A minibinder against a bacterial HNH domain-containing protein

A histidine sits in a surface loop of the target, a bacterial HNH domain-containing protein, with a second histidine beside it and a group of aromatic side chains nearby. Its ring offers a flat face for packing as well as nitrogens for hydrogen bonding. The starting design, a 90-residue minibinder, meets this surface with its strands and loops. All structures and outcomes described here are computed, and none has been confirmed by experiment.

Target sequence: MARNHNTRSDGKRFDEATVEAVWKKGKPEPNFHYFRKDVCGASIGHHHYGDTSSTFGWEIDHKKPVAKGGTDDLSNLQPLQWENNWHKGDNWPNWDCRNKSQNLDIQHLTVSKEQ

Starting binder sequence: MKKFKVNAQPLLLVARSLETPKIAVIILAKKSKMYIVLISEREGKKVKSLAELPVKIKTMEEAVKKIREELLKYFSEEEVEEIIEEVKKL

In silico complex, binder last:
């Protein structure tokens, strides 16, 4: 039976300090301090941690999955947009992104396309 | 004459002024009970961020008040009230 997403190796929730440290590993968005990008290039929102109702929702991913011996060390953790995380599952070291560009790229949303 | 073009998607509002290059993007972080208000200005193909304001939703009245106050720095009263009506629908 698969582990629950977005949990420590023991199945408990990550603490706030870890969530913040993992958030900081995301690629910063120019001009938008509350948004970053995951390794796939999908936009994630600082206030959308664990929010699978939003395309900006993200979870903490074990780079090397727990099922394959991965640990909770910060070096093994990254922020991943939730659909990318669910698609990755326990695939490692090779896996494919579900969303490389979201329906709503924050940079593109702020540029008018009304012509 | 209409002063805005508003595009709404689930948990997201984009309001573009038709009279100025200003754009408001308001995003609901539903689980966190937060709005994130982004106010930007288009400069050709580039965008300049004017404000980036997280607003906690303790009550809708308090959240709307804070959002209105920030928007009034960049938009007319009429524009702001139109945006606020759409915020309430998120």
């Amino acid at each position: 039976m698969a582990r629950n997403h977005n949990t420590r190796s023991d199945g408990k929730r990550f603490d706030e300090a870890t969530v913040e440290a993992v958030w900081k590993k995301g690629k910063p968005e120019p001009n938008f301090h509350y948004f970053r990008k995951d390794v796939c290039g999908a936009s994630i929102g600082h206030h959308h941690y664990g929010d699978t109702s939003s395309t900006f929702g993200w979870e903490i991913d074990h780079k090397k999955p727990v099922a394959k011996g991965g640990t909770d060390d910060l070096s093994n953790l990254q922020p991943l947009q939730w659909e990318n995380n669910w698609h990755k599952g326990d695939n490692w070291p090779n896996w494919d992104c579900r969303n490389k560009s979201q329906n709503l790229d924050i940079q593109h949303l702020t540029v008018s396309k009304e012509q | 004459m209409k002063k805005f073009k508003v595009n709404a998607q689930p948990l997201l509002l984009v309001a573009r002024s038709l009279e100025t290059p200003k754009i408001a993007v308001i995003i609901l972080a539903k689980k966190s009970k937060m709005y994130i208000v982004l106010i930007s200005e288009r400069e050709g193909k580039k965008v300049k961020s004017l404000a980036e304001l997280p607003v906690k939703i303790k009550t809708m009245e308090e959240a709307v008040k804070k959002i209105r106050e920030e928007l009034l720095k960049y938009f007319s009263e009429e524009e702001v009230e139109e945006i606020i009506e759409e915020v309430k629908k998120l």

The histidine is target H47, and binder A29, S32, M34 and P54 gather around it. Binder I27, I36, L38 and E52 cover the target's aromatic residues F32, Y34, F35 and F56, while the binder loop at K30 and K31 hydrogen bonds to target D51. Further contacts run along the target from I106 to E114. Every mutation below is in the binder.

Trial 1 combines Q9V, E82K and E86Y, and scores below the starting design. None of the original residues has a lasting contact with the target, and the variant cannot be placed on it reliably, so the contacts leave the loss unexplained. The starting design is retained.

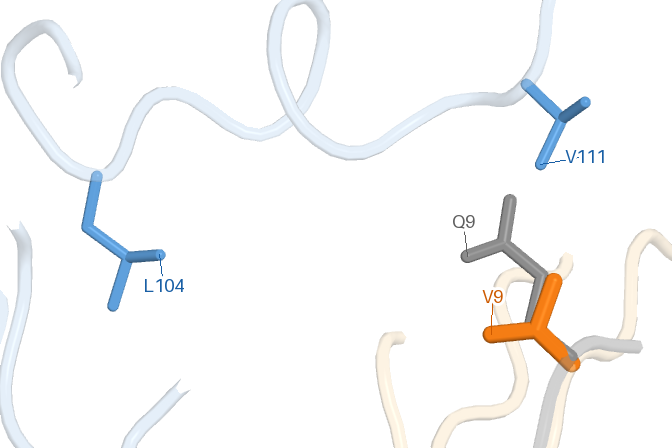
Q9V is shown with target L104 and V111, with the old side chain in gray, the new one in orange and target residues in blue. The close-ups each come from a single predicted structure, whose polar contacts are dashed; the text goes by what most predictions agree on, which may be fewer bonds.

Trial 2 makes M34S, R42S and P54I, and the modelled interaction gets much weaker. Binder M34 and P54 both rest against target H47, with P54 also meeting target Y34, and binder R42 lies against target S112. The variant has no dependable binding position and is set aside. Disturbed packing around the histidine is a plausible cause, though no single mutation can be blamed.

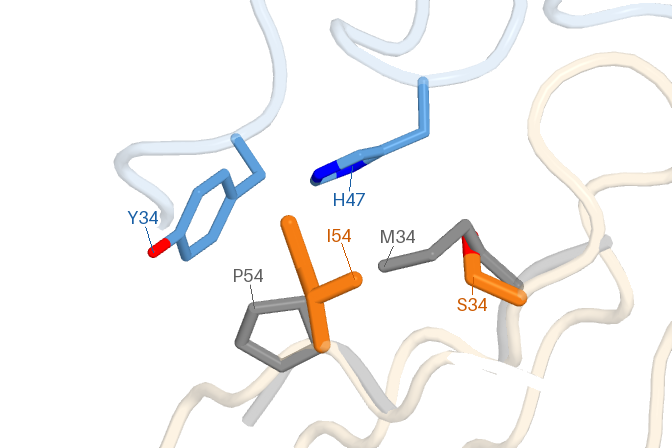
P54I and M34S are shown with target Y34 and H47, with the variant superimposed on the earlier design's pose.

Trial 3 introduces T59S alone, which is predicted to be advantageous. The mutation removes a methyl group from a loop residue that has no persistent target contact in either form. Elsewhere, binder R16 loses its packing with target S112, and binder V47 with target T110. These changes do not explain the gain, but T59S is carried forward.

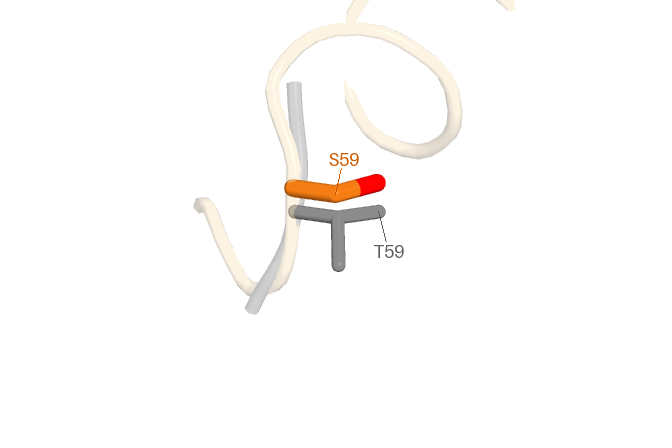
T59S is shown, with no target residue close enough to be drawn.

Trial 4 adds Q9R, L11G, V25A and E69K, and predicted binding is improved. The long arginine at binder position 9 just reaches target N103 and L109, while glycine at 11 gives up the leucine's packing against target S53 and S54. Binder position 25 grazes target T110 before and after, and position 69 makes no regular contact. A leucine may gain little from lying against polar serines, but the benefit belongs to the set as a whole. All four mutations enter the best design so far.

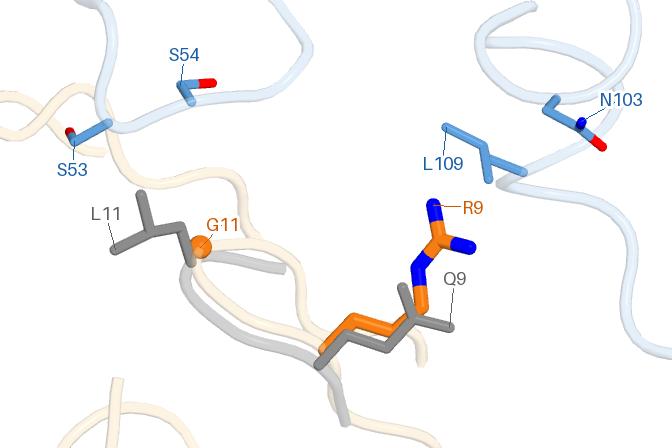
L11G and Q9R are shown with target S53, S54, N103 and L109.

Trial 5 brings together A29M, K30R, I36R and E52R, and is predicted to diminish binding sharply. Binder A29 fits against target H47 and H48, I36 meets target F35 and H47, and the K30 backbone bonds to target D51. Binder E52 lies along target F32 to Y34, hydrogen bonding to the backbone of H33 and Y34 and to the H33 side chain. Arginine cannot replace a carboxylate as an acceptor, and the larger residues at 29 and 36 may crowd the rings. Both ideas are inferences, since the variant's placement is uncertain. It is not kept.

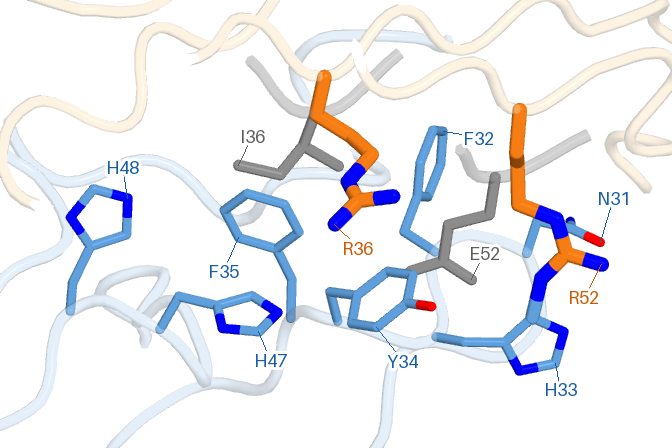
E52R and I36R are shown with target N31 to F35, H47 and H48.

Trial 6, with P10L, I27D, K31P and S49N, scores far below the best design so far and is dropped. Binder P10 has no regular contact here, but I27 packs against target F35 and F56, K31 bonds to target G50 and D51, and S49 bonds to the backbone of target N31. No reliable complex emerges for the variant. Aspartate would put a charge against nonpolar rings, and proline would constrain the loop and remove its hydrogen bond donors at 31, so either could contribute.

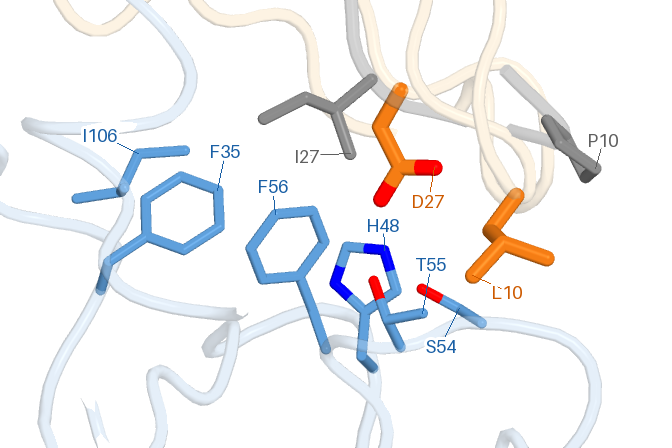
I27D and P10L are overlaid on the earlier design's pose, with target F35, H48, S54, T55, F56 and I106.

Trial 7 makes the single mutation A29N, which is predicted to be severely damaging. The alanine's methyl group lies against target H47 and H48, and with asparagine the binder no longer finds a well-defined position. Here the loss can be assigned to one residue. The likely reason is that the space beside the histidines cannot accommodate a larger, polar amide. Alanine stays.

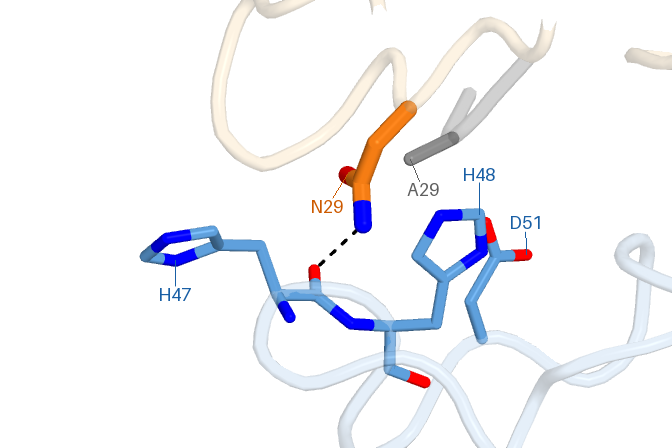
A29N is shown with target H47, H48 and D51.

Trial 8 applies I27Y, A29S, S40Y and P54Y, and predicted binding is greatly reduced. Binder S40 has no persistent contact, but the other tyrosines replace compact side chains that fit against target rings: F35 and F56 for binder I27, and Y34 and H47 for binder P54. Serine at 29 also adds a hydroxyl beside the histidines. Crowding is a reasonable guess, with no trustworthy structure of the variant to check it against. The set is discarded.

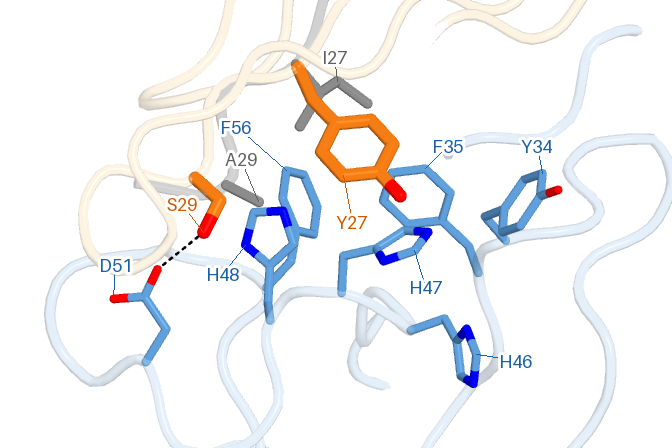
I27Y and A29S are shown with target Y34, F35, H46 to H48, D51 and F56.

Trial 9 makes L12I, R16Y, I23S and P54L, which together are predicted to be tolerated. Binder position 12 shifts its packing from target L109 to F56, and tyrosine at 16 lies against target S112 as arginine does. Serine at 23 trades packing on target T110 for a hydrogen bond to its backbone. Leucine at 54 still meets target Y34 and H47, which suggests that proline itself is not required. With no clear gain, the mutations are not adopted.

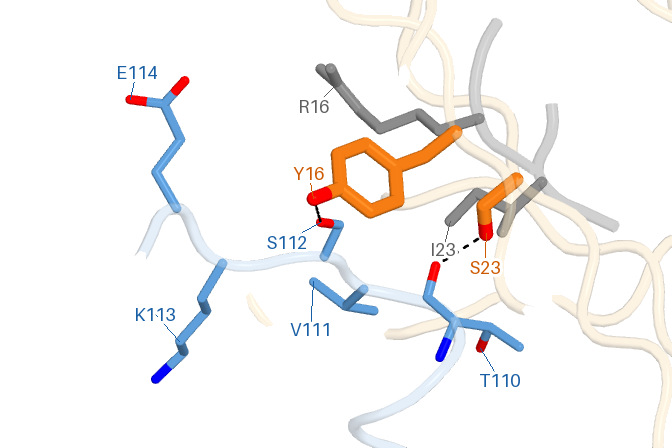
R16Y and I23S are shown with target T110 to E114.

Trial 10 introduces V14M, K30H, V47Y and E52F, and the modelled interaction becomes far weaker. Binder V14 only brushes target L109 and T110, and K30 bonds to target D51 through its backbone. Binder V47 packs among target F32, Q107 and V111, where tyrosine may be too bulky. Phenylalanine at 52 cannot make the glutamate's side-chain hydrogen bonds to target H33 and Y34. The variant has no settled position, leaving these causes unresolved, and is rejected.

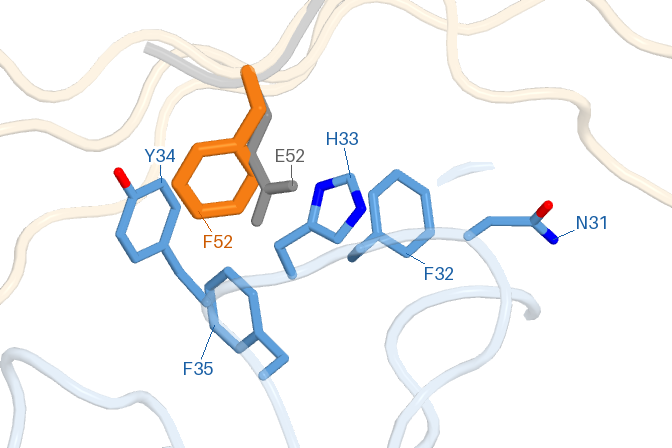
E52F is shown with target N31 to F35, with the variant laid over the earlier design's pose.

Trial 11 combines N7A, R9N and S49N, and predicted binding is essentially unchanged. Binder position 7 remains without a regular partner, and position 9 keeps only glancing contacts, now with target T55 and L109. Asparagine at 49 preserves the serine's hydrogen bond to the backbone of target N31, which makes S49N an unlikely sole cause of the loss in trial 6. The best design so far stays as it is.

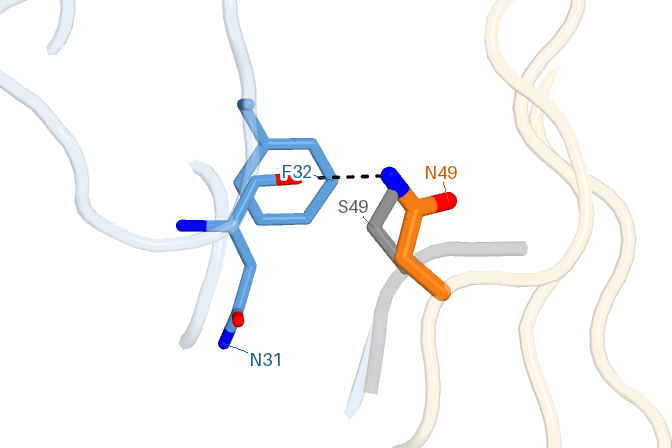
S49N is shown with target N31 and F32.

Trial 12 makes F4V, A8K and I36L, and is predicted to boost binding. Binder positions 4 and 8 have no lasting target contact before or after. At 36, isoleucine packs against target F35 and H47, whereas leucine, which branches farther from the backbone, meets target Y34 and F35. Binder P10 gains backbone hydrogen bonding with target T55, while some contacts lapse, including the bond from binder L28 to target H48. Leucine may suit the aromatic patch better, although its effect is not isolated. All three mutations are carried forward.

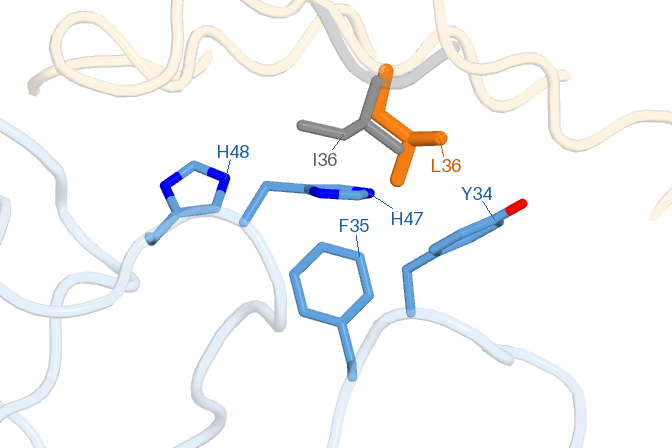
I36L is shown with target Y34, F35, H47 and H48.

Trial 13, with R9V, I23M, K30L and S49T, scores far below the best design so far. Binder R9 by now bonds to the backbone of target N103 and packs against L109, and valine has neither its reach nor its donors. Binder I23 and S49 touch the target only lightly, while leucine at 30 might unsettle the loop that holds target D51. The variant cannot be positioned with confidence, so the cause stays open, and the mutations are left behind.

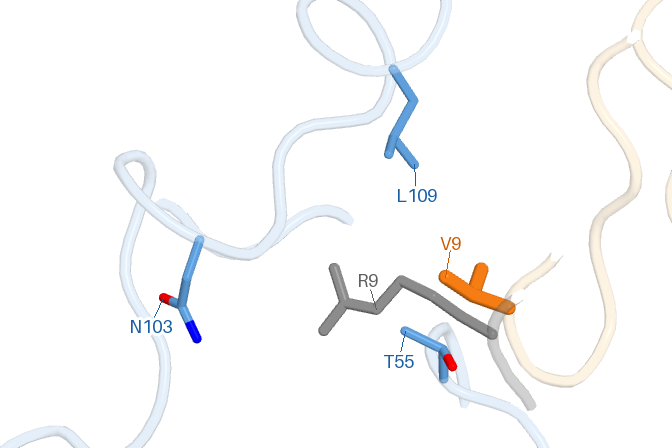
R9V is shown with target T55, N103 and L109.

Trial 14 tests S32Q alone, and predicted binding is strongly reduced. The serine both packs against target H47 and hydrogen bonds to its backbone. Glutamine keeps the packing but loses the bond, and neighbouring binder K30 and K31 lose their backbone bonds to target D51. Regaining the bond from binder L28 to target H48 does not compensate. The short hydroxyl side chain appears to hold the loop at a distance that a longer polar group cannot match. Serine is retained.

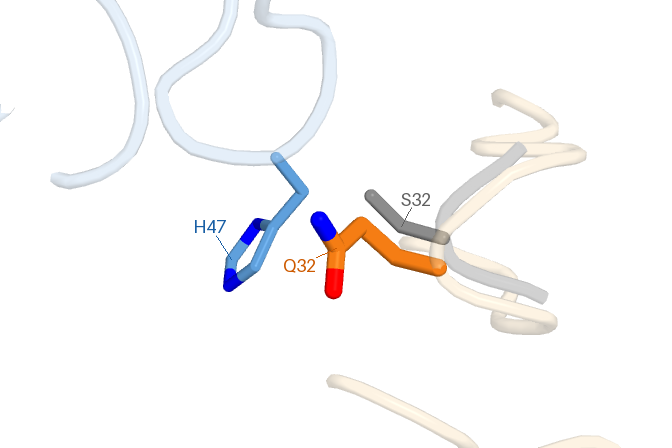
S32Q is shown with target H47.

Trial 15 introduces L12A, K31G and L38Y, and the modelled interaction gets weaker. Alanine at 12 only skims target F56 and L109, which leucine packs against. Glycine at 31 loses the lysine's contacts with target G50 and D51, and the bond from binder K30 to target D51 goes too. Tyrosine at 38 keeps target F32 but exchanges I106 for F35. Thinner packing and a looser loop could each account for the decline, and the set is not kept.

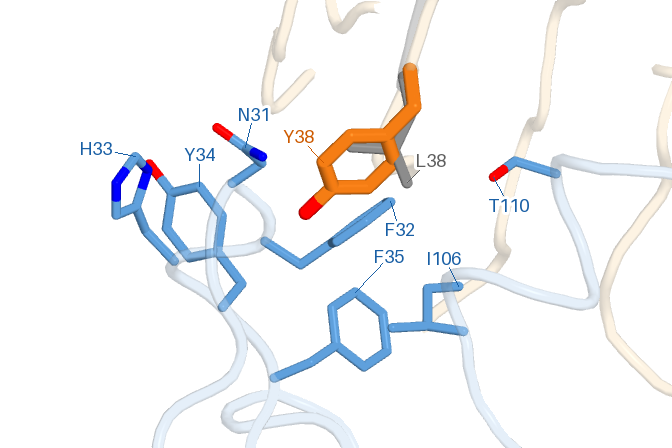
L38Y is shown with target N31 to F35, I106 and T110.

Trial 16 makes V14Q, I27W, A29N and R42Q, a combination predicted to be highly damaging. A29N causes a large predicted loss by itself and may be sufficient here. In addition, tryptophan at 27 may crowd target F35 and F56, glutamine at 14 replaces a nonpolar contact with target T110, and neutral glutamine at 42 cannot keep the arginine's salt bridge to target E114. The variant yields no credible placement and is discarded.

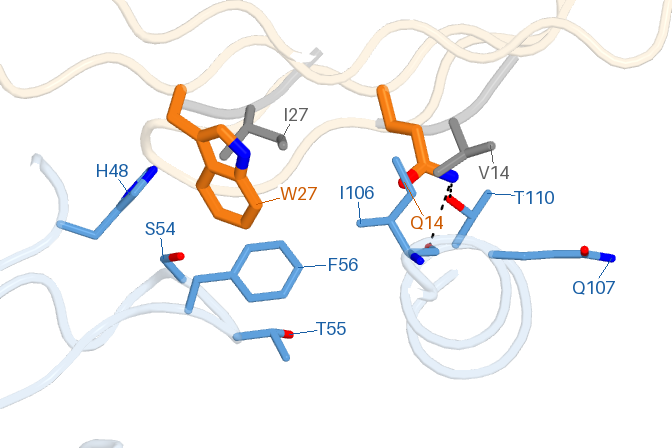
I27W and V14Q are shown with target H48, S54 to F56, I106, Q107 and T110.

The best design overall is that of trial 12, which scores far above the start. It carries F4V, A8K, Q9R, L11G, V25A, I36L, T59S and E69K.

Final binder sequence: MKKVKVNKRPGLLVARSLETPKIAAIILAKKSKMYLVLISEREGKKVKSLAELPVKIKSMEEAVKKIRKELLKYFSEEEVEEIIEEVKKL

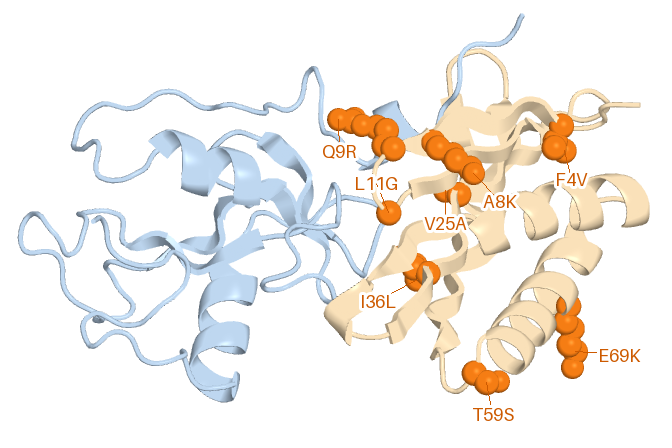
The whole final complex is shown with the target in pale blue, the binder in pale orange and the side chains that differ from the start as orange spheres.

Against this target, the predictions favor a close fit of small residues around H47. Single mutations give the clearest evidence, supporting alanine at binder position 29 and a hydrogen-bonding serine at 32. Between them, the binder loop at K30 and K31 holds target D51 through its backbone, and binder M34 adds packing on the histidine.

The other preferences are less certain, because they rest on grouped mutations and modelled contacts. The target's aromatic residues are matched by medium-sized aliphatic side chains at binder L12, I27, L36 and L38, with proline or leucine at 54. Glutamate at 52 supplies hydrogen bonds to target H33 and Y34, and arginines at 9 and 42 reach target N103 and E114, respectively. The predictions argue against longer polar side chains at 29 and 32, charges or bulky rings at 27, proline or glycine at 31, and loss of the carboxylate at 52.